Side-chain changes in a nanobody modelled against a DUF3892 domain-containing protein

A surface that mixes aromatic and aliphatic side chains with charged ones poses a chemical problem: a binder must cover the nonpolar groups without leaving the polar ones buried and unpaired. The site examined here, on a DUF3892 domain-containing protein from Candidatus Saccharibacteria, was such a surface, formed from strands, a loop and a helix. Every structure and binding outcome described here was computed, and none was measured.

Target sequence: MAVRIRAITKPEGDERYEAISHYWANDVRGILIPLERNWFIDWLDANGTYAFVSEDGDEARCDVKYNGHVRFLQTRADASRANNLLNLPRKRL

Starting nanobody sequence: QVQLVESGGGLVQAGGSLRLSCAASERTSSIAAMGWFRQAPGKEREFVAAIFYLGDNTDYADSVKGRFTISRDNNKNTISLQMNSLKPEDTAVYYCAARSSGSNFRGAESYDHWGQGTQVTVSS

Structure prediction before any mutation:
Amino acid sequence: MAVRIRAITKPEGDERYEAISHYWANDVRGILIPLERNWFIDWLDANGTYAFVSEDGDEARCDVKYNGHVRFLQTRADASRANNLLNLPRKRL
Amino acid sequence: QVQLVESGGGLVQAGGSLRLSCAASERTSSIAAMGWFRQAPGKEREFVAAIFYLGDNTDYADSVKGRFTISRDNNKNTISLQMNSLKPEDTAVYYCAARSSGSNFRGAESYDHWGQGTQVTVSS
């Protein structure tokens, strides 16, 4: 089952996708929990599924990207601004 | 503040079974996984099993795979450890632990909350 990301953790002022350290999603109990980036990407792969954003009723799938140093999730380029990972609410750990 | 309470420890003969339980004092958004560690006399605390609340993910130490089963109660923030085919080397204090994020489950340093421990003794 695909995972809806509802919030992100990242340093203030850093607007790069690779700066996101945690993705937040509802768990099987319905509780919003933080998911560490590398672990979550491994989890998505192990479960044969993907993450998405859905802030305006439409869905925007996230792809796994690699910049030569770190893996990260990135919203597909044709997504609306509302459905961009970088526009999600911020949460601190 | 999360408080963890273990139960179910005791003395059992080799080949026997025990079921441990752990209850968290409250449901919180800061618990992403729960698990069990154990510490035998003269040894370091070691990972036993963990259950993760995103999906039905579980993880087990190689030494207990196939013999131990971690499960989640239908009640929130309660886990159990079914221990079958017990061996004398399973003798230890078993600690329930909880953590706030989905990350490496095997490191004790990654767990934010700990129970007081329950003794499991397996006689030969």
């Amino acid at each position: 089952m695909a995972v809806r990301i509802r919030a992100i953790t990242k340093p203030e002022g850093d607007e790069r996708y690779e700066a996101i350290s945690h993705y937040w999603a509802n768990d099987v109990r319905g509780i919003l929990i933080p998911l560490e980036r590398n672990w979550f990407i491994d989890w998505l792969d192990a479960n044969g599924t993907y993450a998405f954003v859905s802030e305006d009723g439409d869905e925007a799938r996230c792809d796994v990207k690699y910049n030569g140093h770190v893996r990260f999730l990135q919203t597909r380029a044709d997504a609306s601004r509302a459905n961009n990972l970088l526009n999600l609410p911020r949460k601190r750990l | 503040q999360v408080q963890l309470v273990e139960s179910g420890g005791g003395l059992v003969q080799a080949g026997g079974s025990l079921r441990l339980s752990c209850a968290a004092s409250e449901r919180t958004s800061s618990i992403a996984a729960m698990g069990w560690f154990r510490q035998a006399p003269g040894k370091e605390r070691e990972f036993v099993a963990a259950i993760f609340y995103l999906g039905d993910n579980t993880d087990y130490a190689d030494s207990v795979k196939g013999r131990f089963t971690i499960s989640r109660d239908n009640n929130k923030n309660t886990i159990s450890l079914q221990m079958n085919s017990l061996k004398p080397e399973d003798t230890a204090v078993y600690y329930c632990a909880a953590r706030s994020s989905g990350s490496n489950f095997r490191g004790a340093e990654s767990y934010d909350h700990w129970g007081q421990g329950t003794q499991v003794t397996v006689s030969s």

Residues were numbered sequentially along each chain, not by an antibody scheme. The starting nanobody, with its binding loops CDR1, CDR2 and CDR3, could not be placed reliably on the target. Each variant was made from the best design so far and compared with it, and all changes were in the binder.

Variant 1. Changing asparagine 104 to aspartate, in CDR3, gave a predicted improvement on the starting design. The binder now took up a defined position, with Asp104 resting against target Trp39. The new carboxylate also lay near target Asp42, a normally unfavorable pairing of like charges, so the contacts did not readily explain the gain. The change was carried forward.

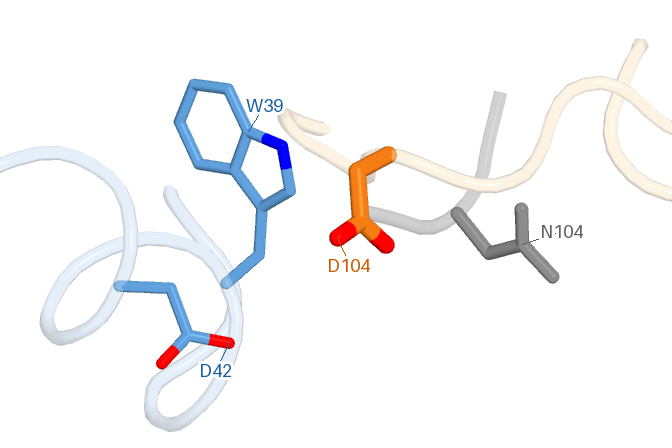
Asparagine 104 to aspartate near target Trp39 and Asp42, with the old side chain in gray, the new one in orange and target residues in blue. Here and below, any dashes link polar atoms that lie close in one sampled model; the text follows the consensus of the predictions, so the two can differ.

Variant 2. Changing aspartate 104 to arginine probably impaired binding, according to the prediction. The arrangement that had put Asp104 against target Trp39 gave way to an uncertain placement. A positive charge might have been expected to suit target Asp42, but the results suggested that a short acidic side chain fitted here better than either a neutral amide or a long base. Asp104 was kept.

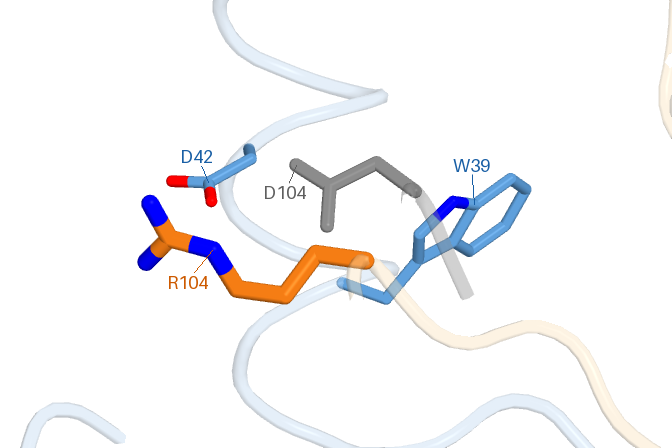
Aspartate 104 to arginine, shown with target Trp39 and Asp42.

Variant 3. There was reason to expect that phenylalanine 52 to threonine in CDR2, with serine 101 to isoleucine, serine 103 to threonine and phenylalanine 105 to tyrosine in CDR3, made binding much weaker. Previously, Phe52 had lain against target Trp39, the backbone of Ser103 had hydrogen-bonded to that tryptophan, Ser101 had grazed target Pro34, and Phe105 had made no lasting contact. The variant had no dependable position, and no single change could be blamed. All were discarded.

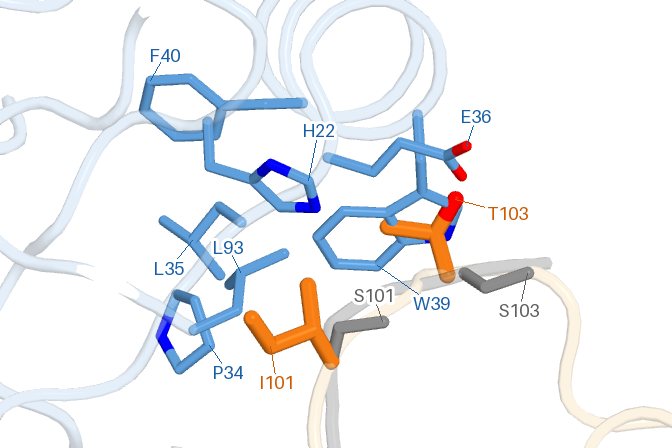
Serine 101 to isoleucine and serine 103 to threonine, laid onto the earlier design's pose, with target residues including Pro34, Glu36 and Trp39.

Variant 4. Leucine 54 to tyrosine, in CDR2, was a large predicted regression from the best design so far. Leu54 had nestled among target Leu35, Trp39, Phe40 and Trp43, whereas with tyrosine the complex was no longer modelled with confidence. This hydrophobic cluster seemed to fit leucine closely, leaving little room for a longer, rigid ring tipped with a hydroxyl. Leu54 stayed.

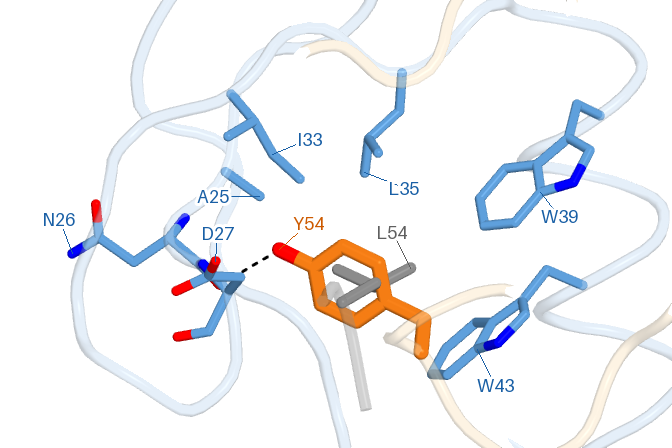
Leucine 54 to tyrosine, with target residues including Leu35, Trp39 and Trp43.

Variant 5. Serine 101 to valine, in CDR3, probably made no difference to predicted binding. Valine lay firmly against target Pro34, which serine had only brushed. A small nonpolar group is a natural partner for a proline ring, but the fuller contact brought no evident benefit by itself, and the change was not adopted.

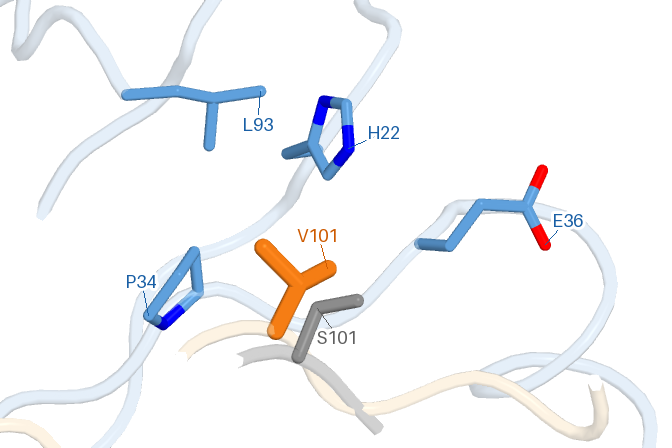
Serine 101 to valine, shown with target His22, Pro34, Glu36 and Leu93.

Variant 6. There was reason to expect that serine 100 to tyrosine, in CDR3, made binding weaker. Ser100 had been at the margin of target Pro34, and with tyrosine the binder's position became uncertain. So slight a contact did not explain the loss, although the aromatic ring may have disturbed the loop itself. Serine was retained.

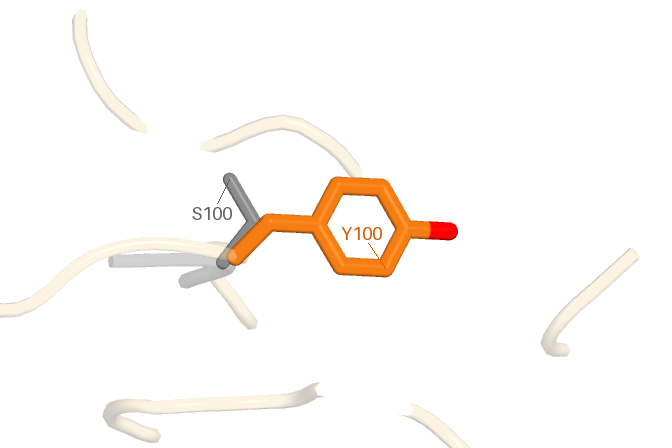
Serine 100 to tyrosine, with no target residue close enough to be drawn.

Variant 7. Aspartate 56 to glycine in CDR2, combined with serine 101 to valine, glycine 102 to alanine and phenylalanine 105 to tyrosine in CDR3, gave a large predicted improvement on the best design so far. Gly102 had been hydrogen-bonded, backbone to backbone, with target Pro34. Ala102 kept that link, extended it to target Glu36, and added nonpolar contact with target Leu35 and Trp39. Val101 again met target Pro34, while positions 56 and 105 had no persistent contact before or after. A methyl group filling space beside paired backbones was a plausible source of the gain, but this variant could not separate the changes. All four were carried forward.

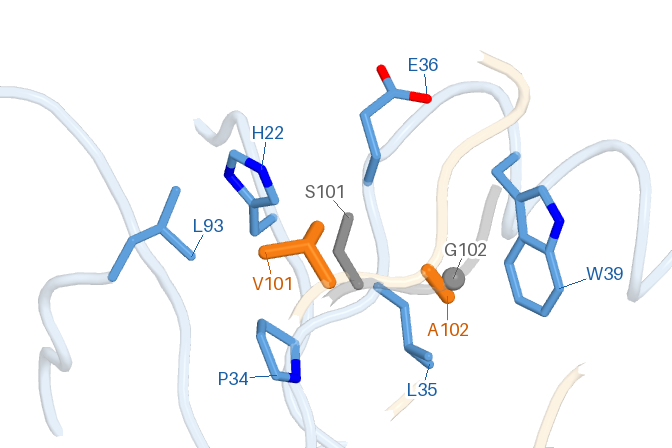
Glycine 102 to alanine and serine 101 to valine, with target residues including Pro34, Leu35, Glu36 and Trp39.

Variant 8. In the model, tyrosine 53 to arginine, in CDR2, probably impaired binding severely. Tyr53 had lain against target Asp27 and Arg29, with its backbone hydrogen-bonded to that of target Val28. With arginine, no reliable arrangement emerged. Although arginine could in principle pair with Asp27, it would also bring positive charge toward Arg29, and the tyrosine ring presumably fitted this loop better. Tyr53 was kept.

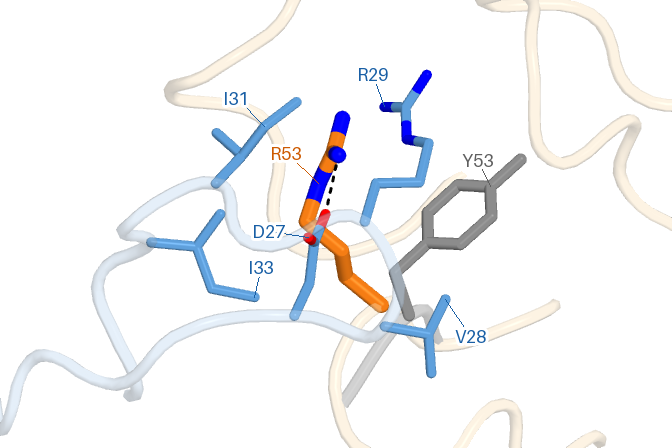
Tyrosine 53 to arginine, with target residues including Asp27, Val28 and Arg29.

Variant 9. There was reason to expect that isoleucine 31 to lysine in CDR1, tyrosine 53 to tryptophan in CDR2 and aspartate 104 to glutamate in CDR3 together made binding much weaker. Binder Ile31 had formed a backbone hydrogen bond to target Arg29, Tyr53 had lain along the same target loop, and Asp104 had touched target Trp39 near Asp42. The variant could not be positioned with confidence. Each new side chain was longer or bulkier, and the lysine may have been repelled by Arg29, but the cause was not isolated. None was retained.

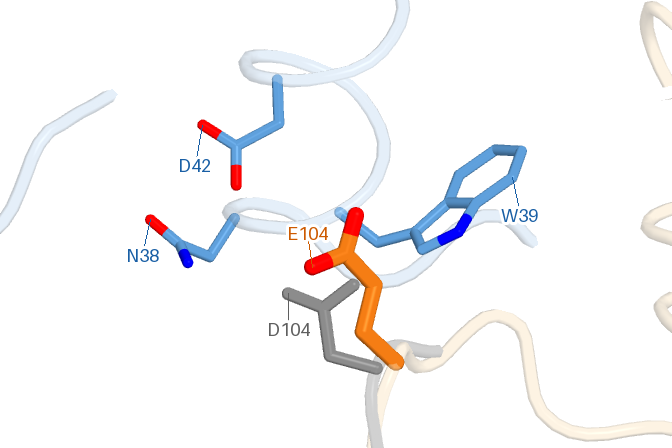
Aspartate 104 to glutamate, laid onto the earlier design's pose, with target Asn38, Trp39 and Asp42.

Variant 10. Serine 30 to glycine, in CDR1, was a predicted improvement on the best design so far. Serine had made no lasting contact, and glycine only just reached target Ile31. This seemed too little to account for the gain, which may instead have come from the wider range of backbone angles open to glycine. The change was carried forward.

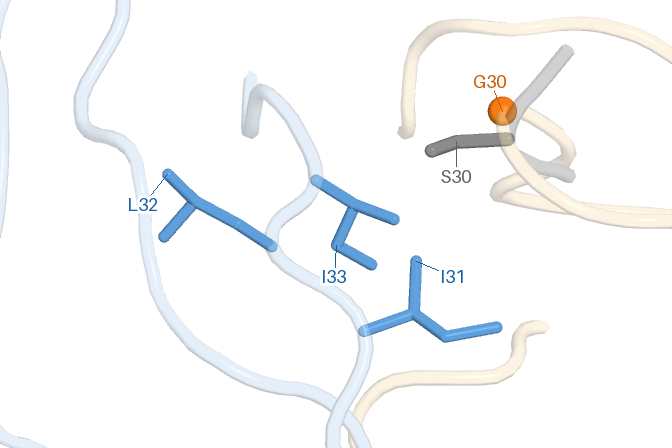
Serine 30 to glycine, shown with target Ile31, Leu32 and Ile33.

Variant 11. Glycine 107 to arginine, in CDR3, probably caused a large drop in predicted binding. Neither residue engaged the target consistently, but contacts shifted nearby. Ser103 came against target Glu36 and gained a backbone hydrogen bond to target Trp39, Tyr105 met that tryptophan, and Asp104 was no longer close to target Asp42. These apparently favorable shifts did not explain the result; the loop may have needed glycine to hold its shape. Gly107 stayed.

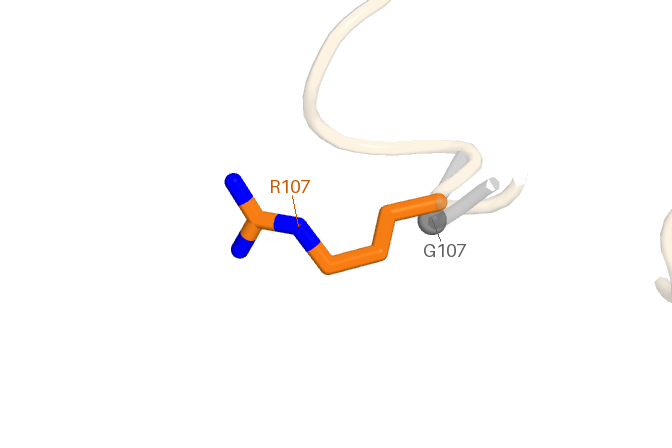
Glycine 107 to arginine, with the old binder laid onto the new pose and no target residue close enough to be drawn.

Variant 12. There was reason to expect that phenylalanine 52 to threonine in CDR2, with arginine 99 to glutamine and serine 100 to arginine in CDR3, made binding neither stronger nor weaker. Thr52 still touched target Trp39, position 99 stayed out of steady contact, and position 100 remained on the fringe of target Pro34. As in variant 11, the Ser103 backbone and Tyr105 engaged target Trp39, and Asp104 left the vicinity of target Asp42. In this combination, a ring at 52 was evidently dispensable and a long side chain at 100 tolerable. The changes were not adopted.

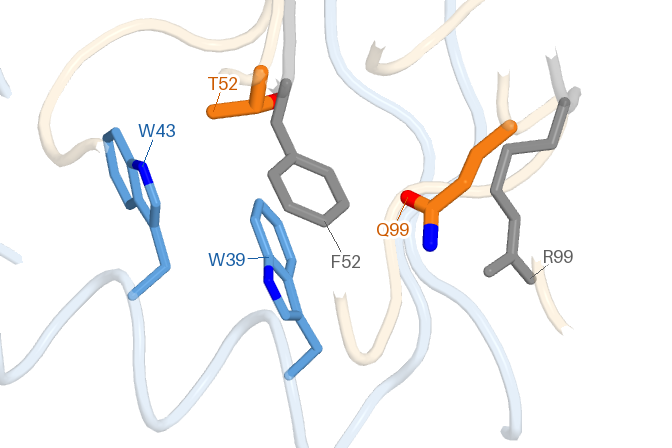
Phenylalanine 52 to threonine and arginine 99 to glutamine, shown with target Trp39 and Trp43.

Variant 13. Phenylalanine 52 to tyrosine, leucine 54 to valine and asparagine 57 to glutamine, all in CDR2, produced a large predicted regression from the best design so far. Position 52 remained against target Trp39, and position 57 against target Trp39 and Trp43. Val54 kept target Leu35, Trp39 and Trp43, added Asp27 and Ile33, and formed a backbone hydrogen bond to Trp43, but it lost Phe40. The shorter valine may have failed to reach into the hydrophobic cluster, although its effect was not isolated. All three changes were discarded.

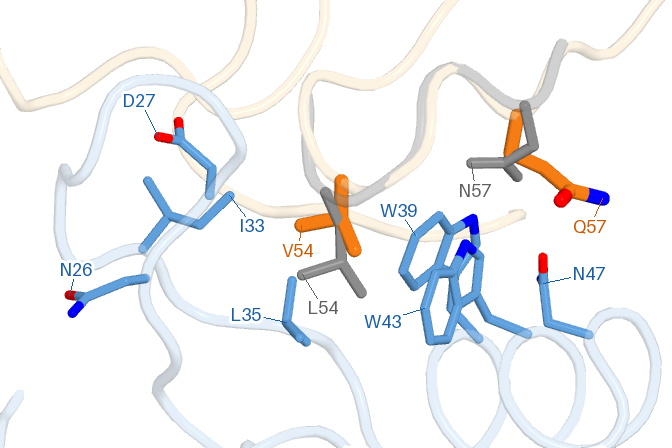
Leucine 54 to valine and asparagine 57 to glutamine, with target residues including Asp27, Ile33, Leu35, Trp39 and Trp43.

Variant 14. Serine 29 to threonine in CDR1, glycine 55 to alanine in CDR2 and serine 100 to aspartate in CDR3 probably impaired binding, as modelled. Positions 29 and 100 kept their faint contacts with target Ile31 and Pro34, respectively. Gly55 had skimmed target Val28 and Trp43, whereas Ala55 pressed against Trp43 alone. The methyl group may have strained the CDR2 turn, but the contacts identified no clear cause. The set was not kept.

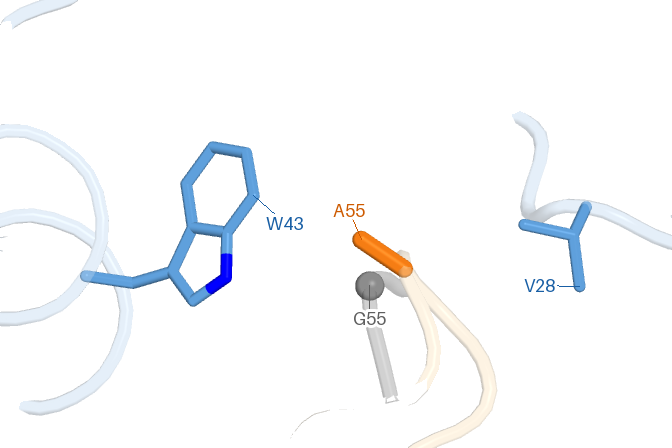
Glycine 55 to alanine, shown with target Val28 and Trp43.

Variant 15. There was reason to expect that returning alanine 102 to glycine, in CDR3, made binding much weaker. The backbone hydrogen bonds to target Pro34 and Glu36 survived, but packing against target Leu35 and Trp39 vanished. Val101 also lost its hold on target Pro34, and Thr28 its backbone hydrogen bond to target Arg29, while Asp104 gained contact with target Trp39. This reversal isolated the alanine methyl group, which appeared both to fill a nonpolar gap and to steady the wider interface. Ala102 was retained.

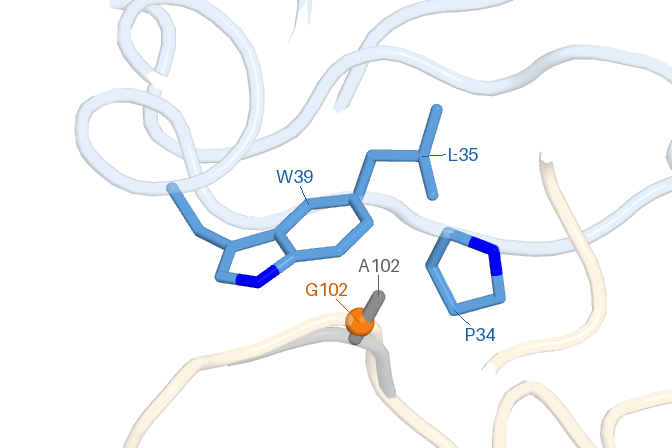
Alanine 102 to glycine, shown with target Pro34, Leu35 and Trp39.

Variant 16. Serine 29 to leucine in CDR1, with phenylalanine 52 to tyrosine and asparagine 57 to leucine in CDR2, gave a predicted improvement on the best design so far. Leu29 packed against target Ile31, which serine had scarcely reached. Tyr52 stayed on target Trp39, and Leu57 replaced a polar amide against target Trp39 and Trp43. New hydrogen bonds joined the Gly55 backbone to target Trp43, the Gly56 backbone to target Asn47, and Ser103 to target Glu36. Better matching of nonpolar surfaces was a likely explanation, though no change could be credited alone. All three were carried forward.

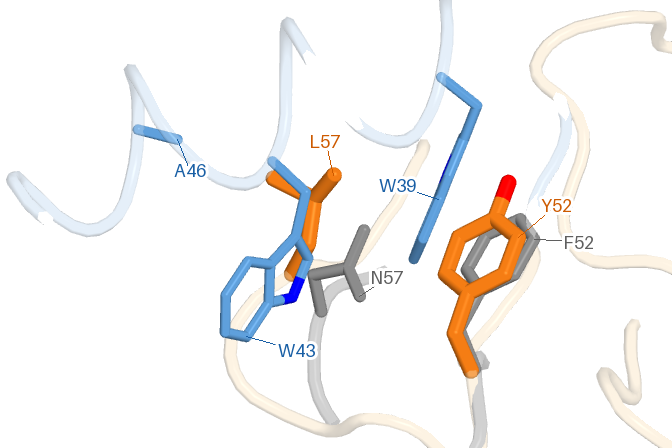
Asparagine 57 to leucine and phenylalanine 52 to tyrosine, shown with target Trp39, Trp43 and Ala46.

Variant 16 was the best design overall, with a confidently modelled interface and far better predicted binding than the start. It differed from the start at Leu29, Gly30, Tyr52, Gly56, Leu57, Val101, Ala102, Asp104 and Tyr105.

Final nanobody sequence: QVQLVESGGGLVQAGGSLRLSCAASERTLGIAAMGWFRQAPGKEREFVAAIYYLGGLTDYADSVKGRFTISRDNNKNTISLQMNSLKPEDTAVYYCAARSVASDYRGAESYDHWGQGTQVTVSS

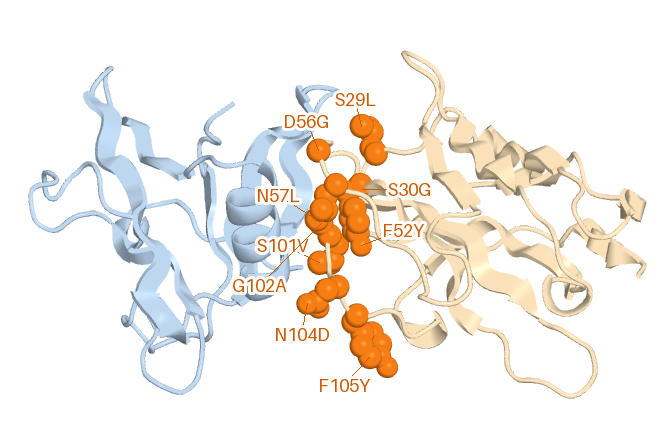
The whole final complex, with the target in pale blue, the binder in pale orange and the side chains that differ from the start as orange spheres.

The predictions favored closely sized nonpolar side chains over target Leu35, Trp39, Phe40 and Trp43. Binder Leu54 reached across this cluster, flanked by Tyr52 and Leu57, while Ala102 supplied a methyl group beside its backbone bonds to target Pro34 and Glu36. At the target's Asp27 to Arg29 loop, they favored binder Tyr53, accompanied by hydrogen bonds from binder Thr28 and Ile31. Support was firmest for leucine at 54, alanine at 102, tyrosine at 53, aspartate at 104 and glycine at 30 and 107, each of which prevailed in a single-change comparison. Asp104 was favored despite lying near target Glu36 and Asp42, and in the final model it hydrogen-bonded to target Asn38. Leucine at 29 and 57 and glycine at 56 were supported only in combination.

The predictions argued against tyrosine at binder positions 54 or 100, arginine at 53, 104 or 107, and glycine at 102. Neither an opposite charge nearby nor an added contact was sufficient reason for a change. What they favored was a close fit to the hydrophobic cluster, with backbone hydrogen bonds around it and the loop glycines left in place.